On photosynthetic protein synthase I from Alphaproteobacteria, this minibinder covers a hydrophobic patch and a neighboring stretch of loop and strand edged with charged side chains. Its first helix lies across both, while its fourth sits alongside. All structures and binding outcomes here come from computation, with nothing measured.

Target sequence: MVVLGAAFVQKGLSSKPAEVVLPEGCNARAFAEIGGPFSLVNQDNLAVTEKSFLGKPALIYFGFTYCPDICPLSLQTMRLALDEAKTVAGSKAGDIQPLLISLDPERDTPAALKAYVASAGFPENLQALTGSVEQVAAAAKAYKVGFRKSVPEGSAAKDYLIDHTSIFYLVDRQGKLSTFFSADPDPKVMGQCLAALSKNGL

Starting binder: MKKKKRKLTQKDLLAQKILSDYESIYGRKNPEVKKLIELLREANLERDPKIIQEAKDQYNKILKDEKKIGEAKEFFEFMIKELQ

The predicted pose of the binder on its target:
Amino acid sequence: MVVLGAAFVQKGLSSKPAEVVLPEGCNARAFAEIGGPFSLVNQDNLAVTEKSFLGKPALIYFGFTYCPDICPLSLQTMRLALDEAKTVAGSKAGDIQPLLISLDPERDTPAALKAYVASAGFPENLQALTGSVEQVAAAAKAYKVGFRKSVPEGSAAKDYLIDHTSIFYLVDRQGKLSTFFSADPDPKVMGQCLAALSKNGL
Amino acid sequence: MKKKKRKLTQKDLLAQKILSDYESIYGRKNPEVKKLIELLREANLERDPKIIQEAKDQYNKILKDEKKIGEAKEFFEFMIKELQ
């Protein structure tokens, strides 16, 4: 949605607010050094690489299915932001491909991911990616995602969680990082940013 | 017109977020790694040569004990390279 009415940077310096003011981060540029190639398997057990997603922008989140709170909330936020972007920018924002990349290949099999992406409130065309331990680690490394297994006090080792970086990465149709969103963005603000970037050629 | 304050790029803001998450992941129970992360955050904001050198010195100290760095090593090297 284009912000209706007014957008202000600083009234004392401008005679009138004629332009839409984007949230911080919407004036992004490609980041050649964060992001990069990956080789993974999607929830339908099909091999995918970063080249499988070229030609369309992607919104990438790294998480895992056993994450009790932040990951499902983040994917719900992603859905709401993508819906808002479609409301504001129409079909231009409909091309953004939501991606979940698992940090937990030992438990997040393709079958487990297939069930997970069907969860209510997640993006409709969410693809989830997994692979070998080495493949997942390489993808995380390319995006500078930190992660480490942790076992809650009093839990068995098999019931581990993963402490991890929680960032939404927006990549453009050439696979270059366009911008990012920190955890817990207002989905309306995020969606308006996505719309604005889509109108300016992701 | 004269603009003297350092403008943070999107790359700088992303680095700050990653460093913040790395503190929670790698620094919580490792004071030497936590100190490195704090120095890197300050160096990324200020680009003060003295703070950058302190970050390099702290990294080289920790590098001698690879158990403390773990999976974060490559990001720390990336940050040190970017601060030069």
């Amino acid at each position: 949605m284009v912000v209706l009415g007014a957008a202000f940077v600083q009234k004392g310096l401008s005679s009138k607010p004629a332009e839409v003011v984007l949230p911080e981060g919407c004036n992004a540029r490609a980041f050649a050094e964060i992001g990069g190639p990956f080789s993974l398997v999607n929830q339908d057990n099909l091999a995918v690489t970063e080249k499988s997603f070229l030609g369309k922008p992607a919104l990438i989140y790294f998480g895992f299915t056993y994450c009790p709170d932040i990951c499902p909330l983040s994917l719900q936020t992603m859905r709401l932001a993508l819906d808002e972007a479609k409301t504001v920018a129409g079909s231009k924002a409909g091309d953004i491909q939501p991606l979940l990349i698992s940090l937990d290949p030992e438990r997040d099999t393709p079958a487990a991911l297939k069930a997970y992406v069907a969860s209510a409130g997640f993006p409709e065309n969410l693809q989830a990616l997994t692979g070998s331990v080495e493949q997942v680690a390489a993808a995380a490394k390319a995006y500078k995602v930190g992660f480490r297994k942790s076992v809650p006090e009093g839990s068995a080792a098999k019931d581990y969680l993963i402490d991890h970086t929680s960032i939404f990465y927006l990549v453009d149709r050439q696979g270059k990082l366009s911008t990012f969103f920190s955890a817990d963005p207002d989905p309306k603000v995020m969606g308006q940013c996505l719309a604005a970037l889509s109108k300016n050629g992701l | 017109m004269k603009k003297k304050k350092r403008k943070l790029t999107q790359k700088d803001l992303l680095a700050q977020k990653i460093l913040s998450d790395y503190e929670s992941i790698y620094g919580r129970k490792n004071p030497e790694v936590k100190k490195l992360i704090e120095l890197l955050r300050e160096a990324n904001l200020e680009r003060d040569p003295k703070i950058i050198q302190e970050a390099k010195d702290q990294y080289n100290k920790i590098l001698k004990d690879e158990k403390k760095i773990g999976e974060a090593k490559e990001f720390f090297e990336f940050m040190i390279k970017e601060l030069q």

Each variant makes its substitutions in the running best binder and is compared with it.

## Positions 10 and 26

In helix 1, Q10 rests on target F31, while Y26 lies against target G146 and R148 and hydrogen bonds to the F147 backbone. What does Q10G+Y26F do?

The variant is predicted to bind more tightly and becomes the running best. G10 only grazes target F31 and F180, and F26 keeps the ring contacts without the hydrogen bond. Binder K11 also loses its salt bridge to target E33. The hydroxyl seems dispensable, but these losses don't explain the gain.

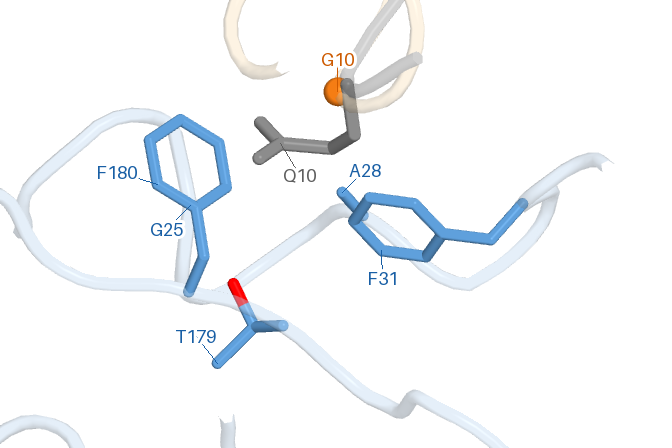
Q10G near target F31 and F180, with the old side chain gray, the new one orange and target residues blue. Here and below, any dashes link polar atoms that lie close in one sampled model; the text counts only contacts that most of the models share.

## Positions 11, 21 and 82

K11 brushes target F31, D21 meets target T165 and hydrogen bonds to the S166 backbone, and E82 in helix 4 has no lasting partner. How does K11I+D21K+E82I fare?

Predicted binding is far weaker, with no reliable placement on the target. Lysine cannot accept a backbone hydrogen bond as aspartate can, making D21K a plausible but unproven cause.

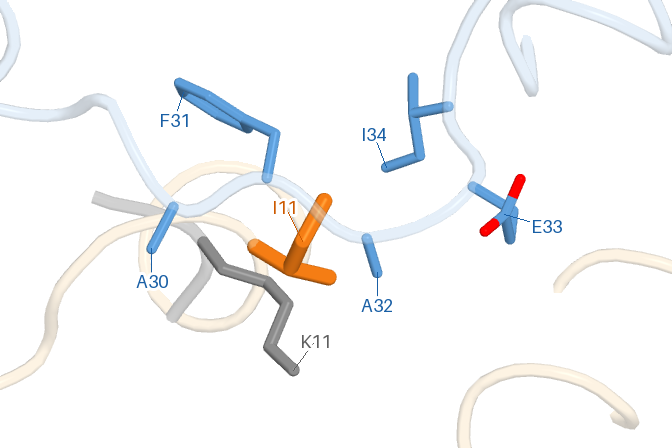
K11I, overlaid on the earlier pose, beside target F31, A32 and E33.

## Positions 21 and 26

D21 holds the target's S166 backbone, and F26 covers target G146 and R148. What happens with D21E+F26L?

This pair is predicted to bind far more weakly, and its position is uncertain. Glutamate keeps the charge but may overreach the backbone, while leucine gives up a flat ring. Either could be responsible.

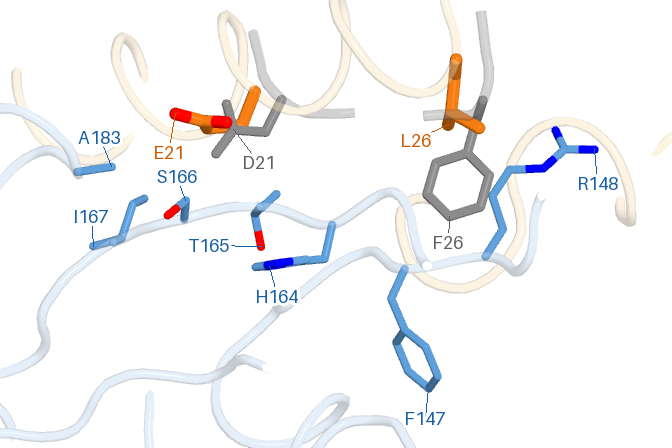
D21E+F26L near target R148, T165 and S166.

## Positions 13 and 14

Both leucines in helix 1 touch target F180, and L14 also reaches F31 and I34. What comes of L13N+L14E?

The model predicts much weaker binding, in a shifted pose. N13 loses contact, while E14 stays by target F180 and hydrogen bonds to S182. Binder I25 leaves target G146 and F147. The new polar bonds probably cannot repay the lost hydrophobic burial.

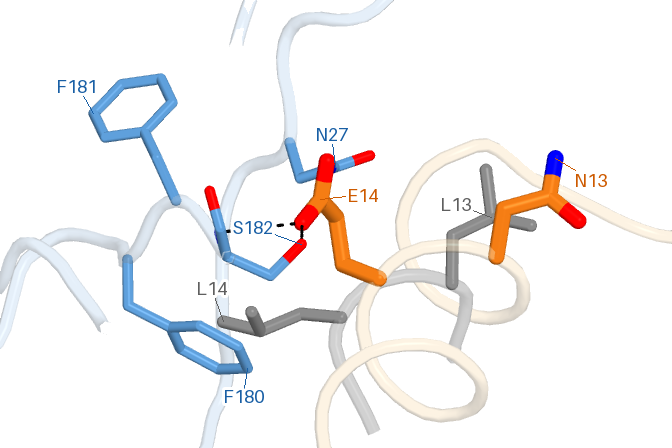
L13N+L14E near target F180 and S182, with the old binder overlaid on the new pose.

## Positions 7 and 74

Loop residue K7 makes no consistent contact, while E74 in helix 4 forms a salt bridge with target K141. How does K7F+E74W compare?

It is predicted to bind more weakly. F7 finds no partner, and W74 still touches target K141 but cannot pair with its charge, the likeliest cost.

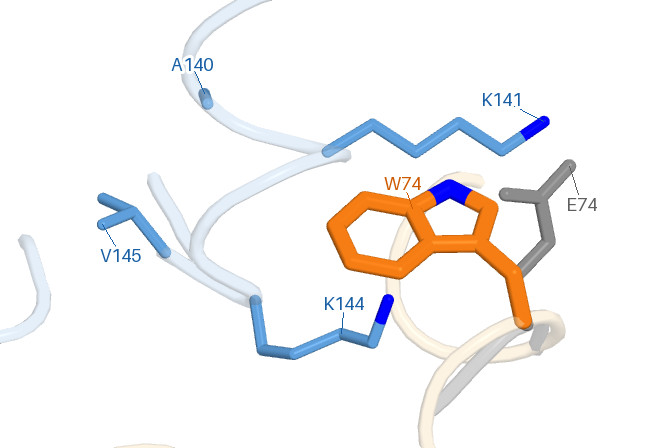
E74W beside target K141 and K144.

## Positions 18 and 71

I18 in helix 1 lightly touches target I34, Y143, K144 and I167, and loop residue E71 skims target F147. What follows from I18V+E71N?

Weaker binding is predicted, even though N71 gains hydrogen bonds to the target backbone at V145 and F147. V18 only brushes target K144 and I167, so the smaller side chain may leave this space underfilled.

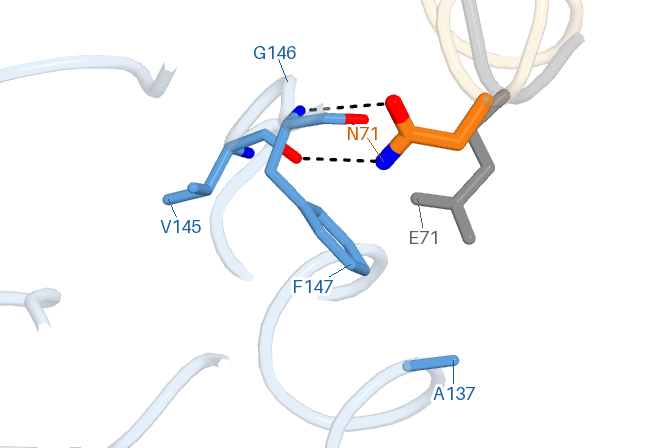
E71N beside target V145, G146 and F147.

## Positions 11 and 22

K11 sits loosely by target F31. Further along helix 1, Y22 lies on target G146 and hydrogen bonds to the K144 backbone. What is the effect of K11E+Y22H?

Predicted binding is essentially unchanged, so the running best stays. H22 makes only glancing contacts, but E11 gains a hydrogen bond to the target's A32 backbone, and binder I18 settles against target K144. Gains and losses may cancel.

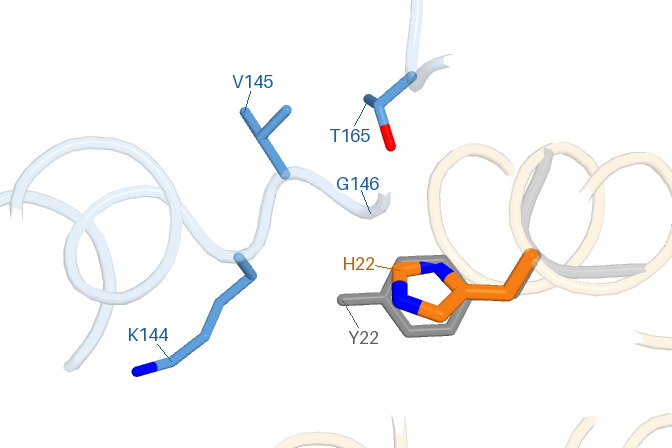
Y22H near target K144, V145, G146 and T165.

## Positions 8, 22 and 25

Loop residue L8 has no regular partner, Y22 holds the target's K144 backbone, and I25 in helix 1 nestles among target G146, F147, D163 and H164. Where does L8H+Y22Q+I25L lead?

The variant is predicted to bind far more weakly, and the model cannot place it with confidence. Losing the ring at 22 or the branching near the backbone at 25 could spoil a close fit.

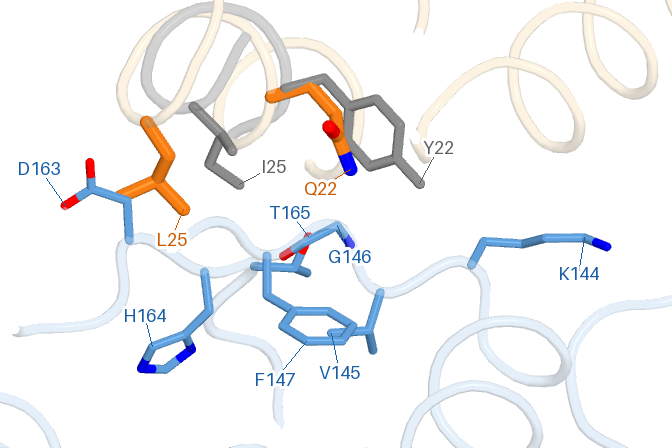
Y22Q+I25L, overlaid on the earlier pose, near target K144, G146, F147 and H164.

## Positions 68 and 78

K68, in a loop, stays clear of the target, while F78 in helix 4 leans on target I34 and K144. What does K68L+F78K bring?

The prediction is for weaker binding. L68 remains unengaged, and K78 trades the ring's contacts for a salt bridge with target E33. Binder R28 also loses its bridge to target D163. An exposed ion pair is probably a poor replacement for hydrophobic contact here.

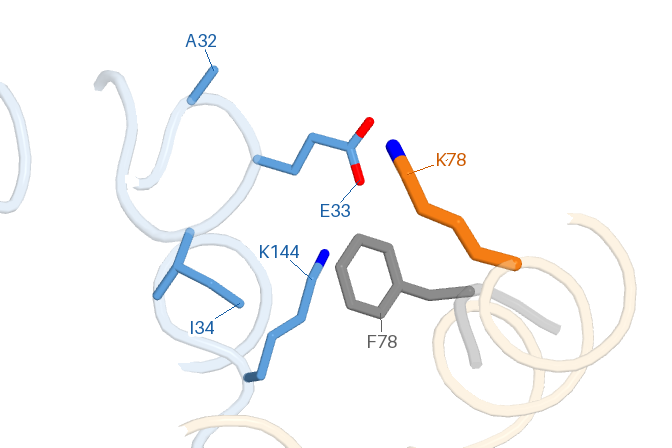
F78K near target E33, I34 and K144.

## Positions 22, 25 and 71

Y22 and I25 share target G146, and E71 just reaches target F147. How does Y22L+I25M+E71I turn out?

It is predicted to bind much more weakly, with no dependable pose. Positions 22 and 25 have again changed together, which suggests that shape matters here beyond hydrophobicity, without showing which position matters more.

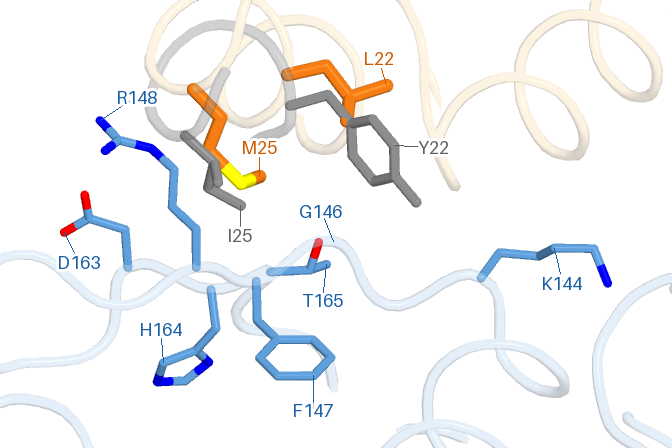
Y22L+I25M near target K144, G146, F147 and H164.

## Positions 7 and 17

K7 lacks a partner, and K17 in helix 1 stretches over target I167 and S182. What happens with K7R+K17D?

Binding is predicted to weaken. R7 stays free, while D17 touches target I167 and F180 and hydrogen bonds to S182. The contacts don't explain the decline, though a short, charged side chain may be costly beside hydrophobic residues.

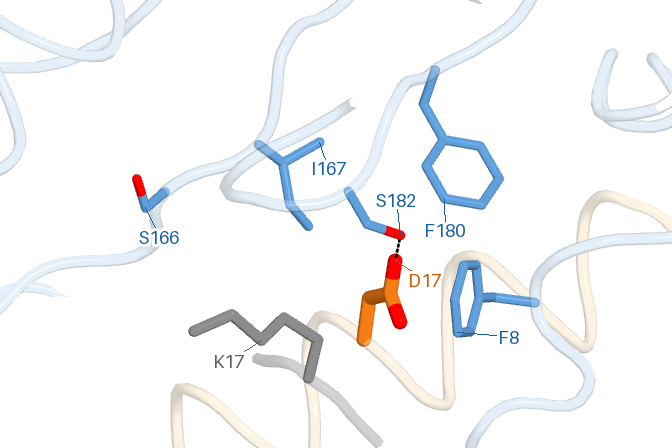
K17D near target I167, F180 and S182.

## Positions 18 and 78

I18 is in loose contact with target K144 and I167, among others, and F78 rests against target I34 and K144. What about I18L+F78W?

This variant is predicted to bind more tightly and takes over as the running best. L18 sits firmly against target K144 and I167, and W78 keeps the old ring's partners with a larger face. Together they probably fill the space around the target lysine's hydrocarbon stem better.

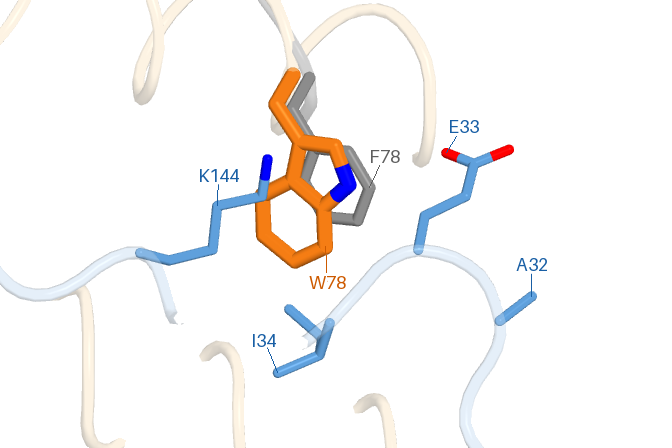
F78W beside target I34 and K144.

## Positions 13 and 26

L13 touches target F180, and F26 spans target G146 and R148. How does L13F+F26L perform?

Far weaker binding is predicted. F13 still meets target F180, but L26 retains only R148, and binder Y22 loses target V145. Both variants containing F26L fall sharply, suggesting that the exposed glycine suits a flat ring, although neither tests that substitution alone.

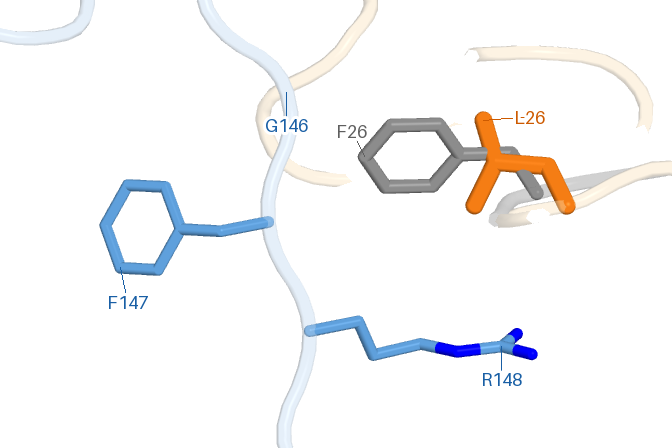
F26L near target G146, F147 and R148.

## Positions 15, 29 and 41

A15 in helix 1, K29 in the following loop and R41 in helix 2 all lack lasting target contacts. What does A15F+K29D+R41K change?

The trio is predicted to bind more tightly and is carried forward as the running best. D29 forms a salt bridge with target R148, and binder L14 picks up target A30, while F15 and K41 remain off the interface. Reversing a positive charge near an arginine is the likeliest benefit, though it is not isolated.

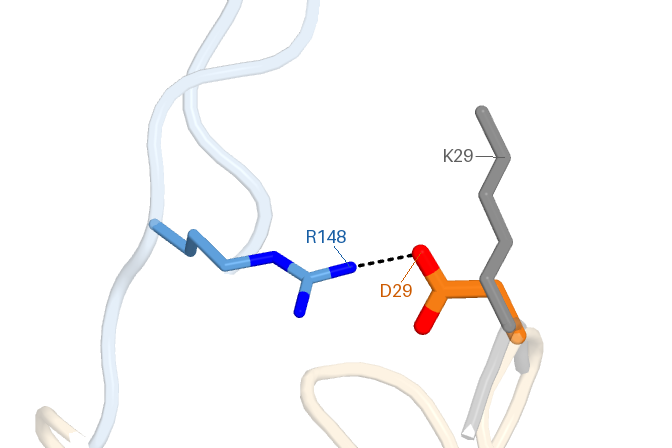
K29D beside target R148.

## Positions 17 and 71

K17 now lies across target I167, F180 and S182 and hydrogen bonds to the S166 backbone, while E71 grazes target R148. What results from K17R+E71K?

The variant is predicted to bind about as tightly, leaving the running best in place. R17 keeps target I167 and F180 without the hydrogen bond, and K71 makes no lasting contact. Arginine's long stem may serve much as lysine's does.

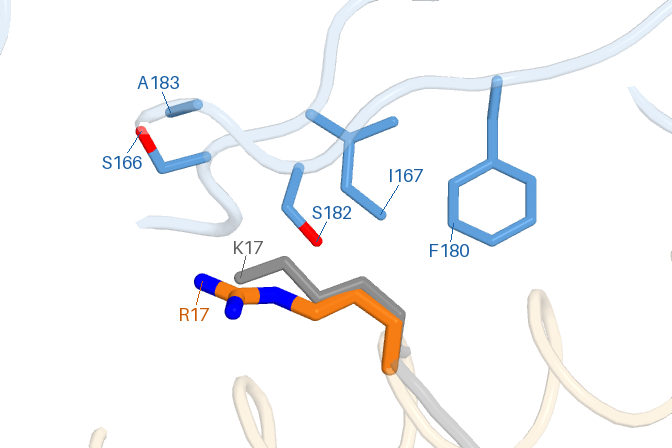
K17R near target S166, I167, F180 and S182.

## Positions 14 and 25

L14 contacts target A30, I34 and F180. I25 fits among target G146, F147, D163 and H164, with a backbone hydrogen bond to R148. What does L14V+I25D do?

Predicted binding drops steeply, and no trustworthy pose emerges. Valine may fall short of the hydrophobic patch, while aspartate would bring a like charge close to target D163.

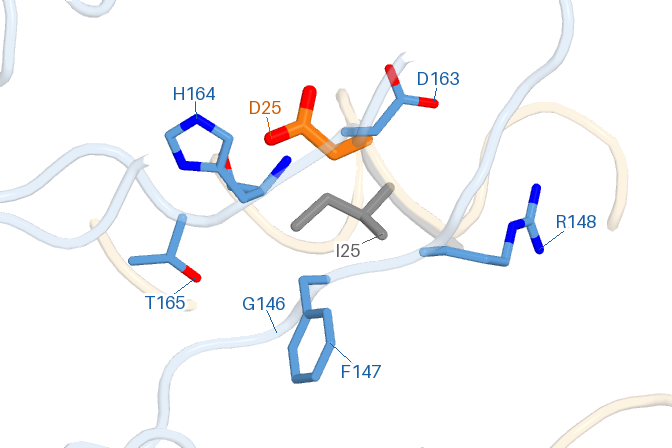
I25D, overlaid on the earlier pose, near target G146, F147, D163 and H164.

## What the target wants

The best design carries Q10G+A15F+I18L+Y26F+K29D+R41K+F78W. It has a confidently modelled interface and is predicted to bind far more tightly than the start.

Final binder: MKKKKRKLTGKDLLFQKLLSDYESIFGRDNPEVKKLIELLKEANLERDPKIIQEAKDQYNKILKDEKKIGEAKEFFEWMIKELQ

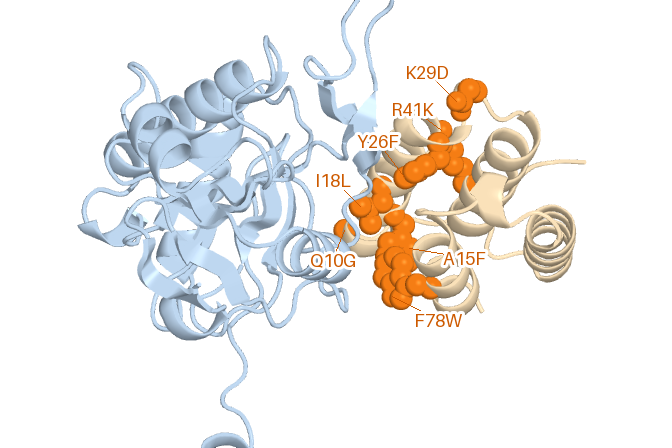
The final complex, with the target pale blue, the binder pale orange and side chains that differ from the start as orange spheres.

Because substitutions always came in groups, the preferences at single positions are inferences. The predictions favor leucines at binder positions 13, 14 and 18, covering target I34, I167 and F180, with a long lysine or arginine at 17. Further along the helix they favor a short aspartate at 21 for the target's S166 backbone, and rings at 22 and 26 flanking isoleucine at 25 over target G146. A large aromatic at 78 suits target I34 and K144. Around the rim, binder R28, D29 and E74 supply opposite charges for target D163, R148 and K141.

The modelled results argue against making the hydrophobic contacts smaller or polar, lengthening or reversing the charge of binder D21, and replacing I25 or the rings beside it with other aliphatic shapes. A new hydrogen bond or salt bridge looks most useful when the existing hydrophobic fit is preserved.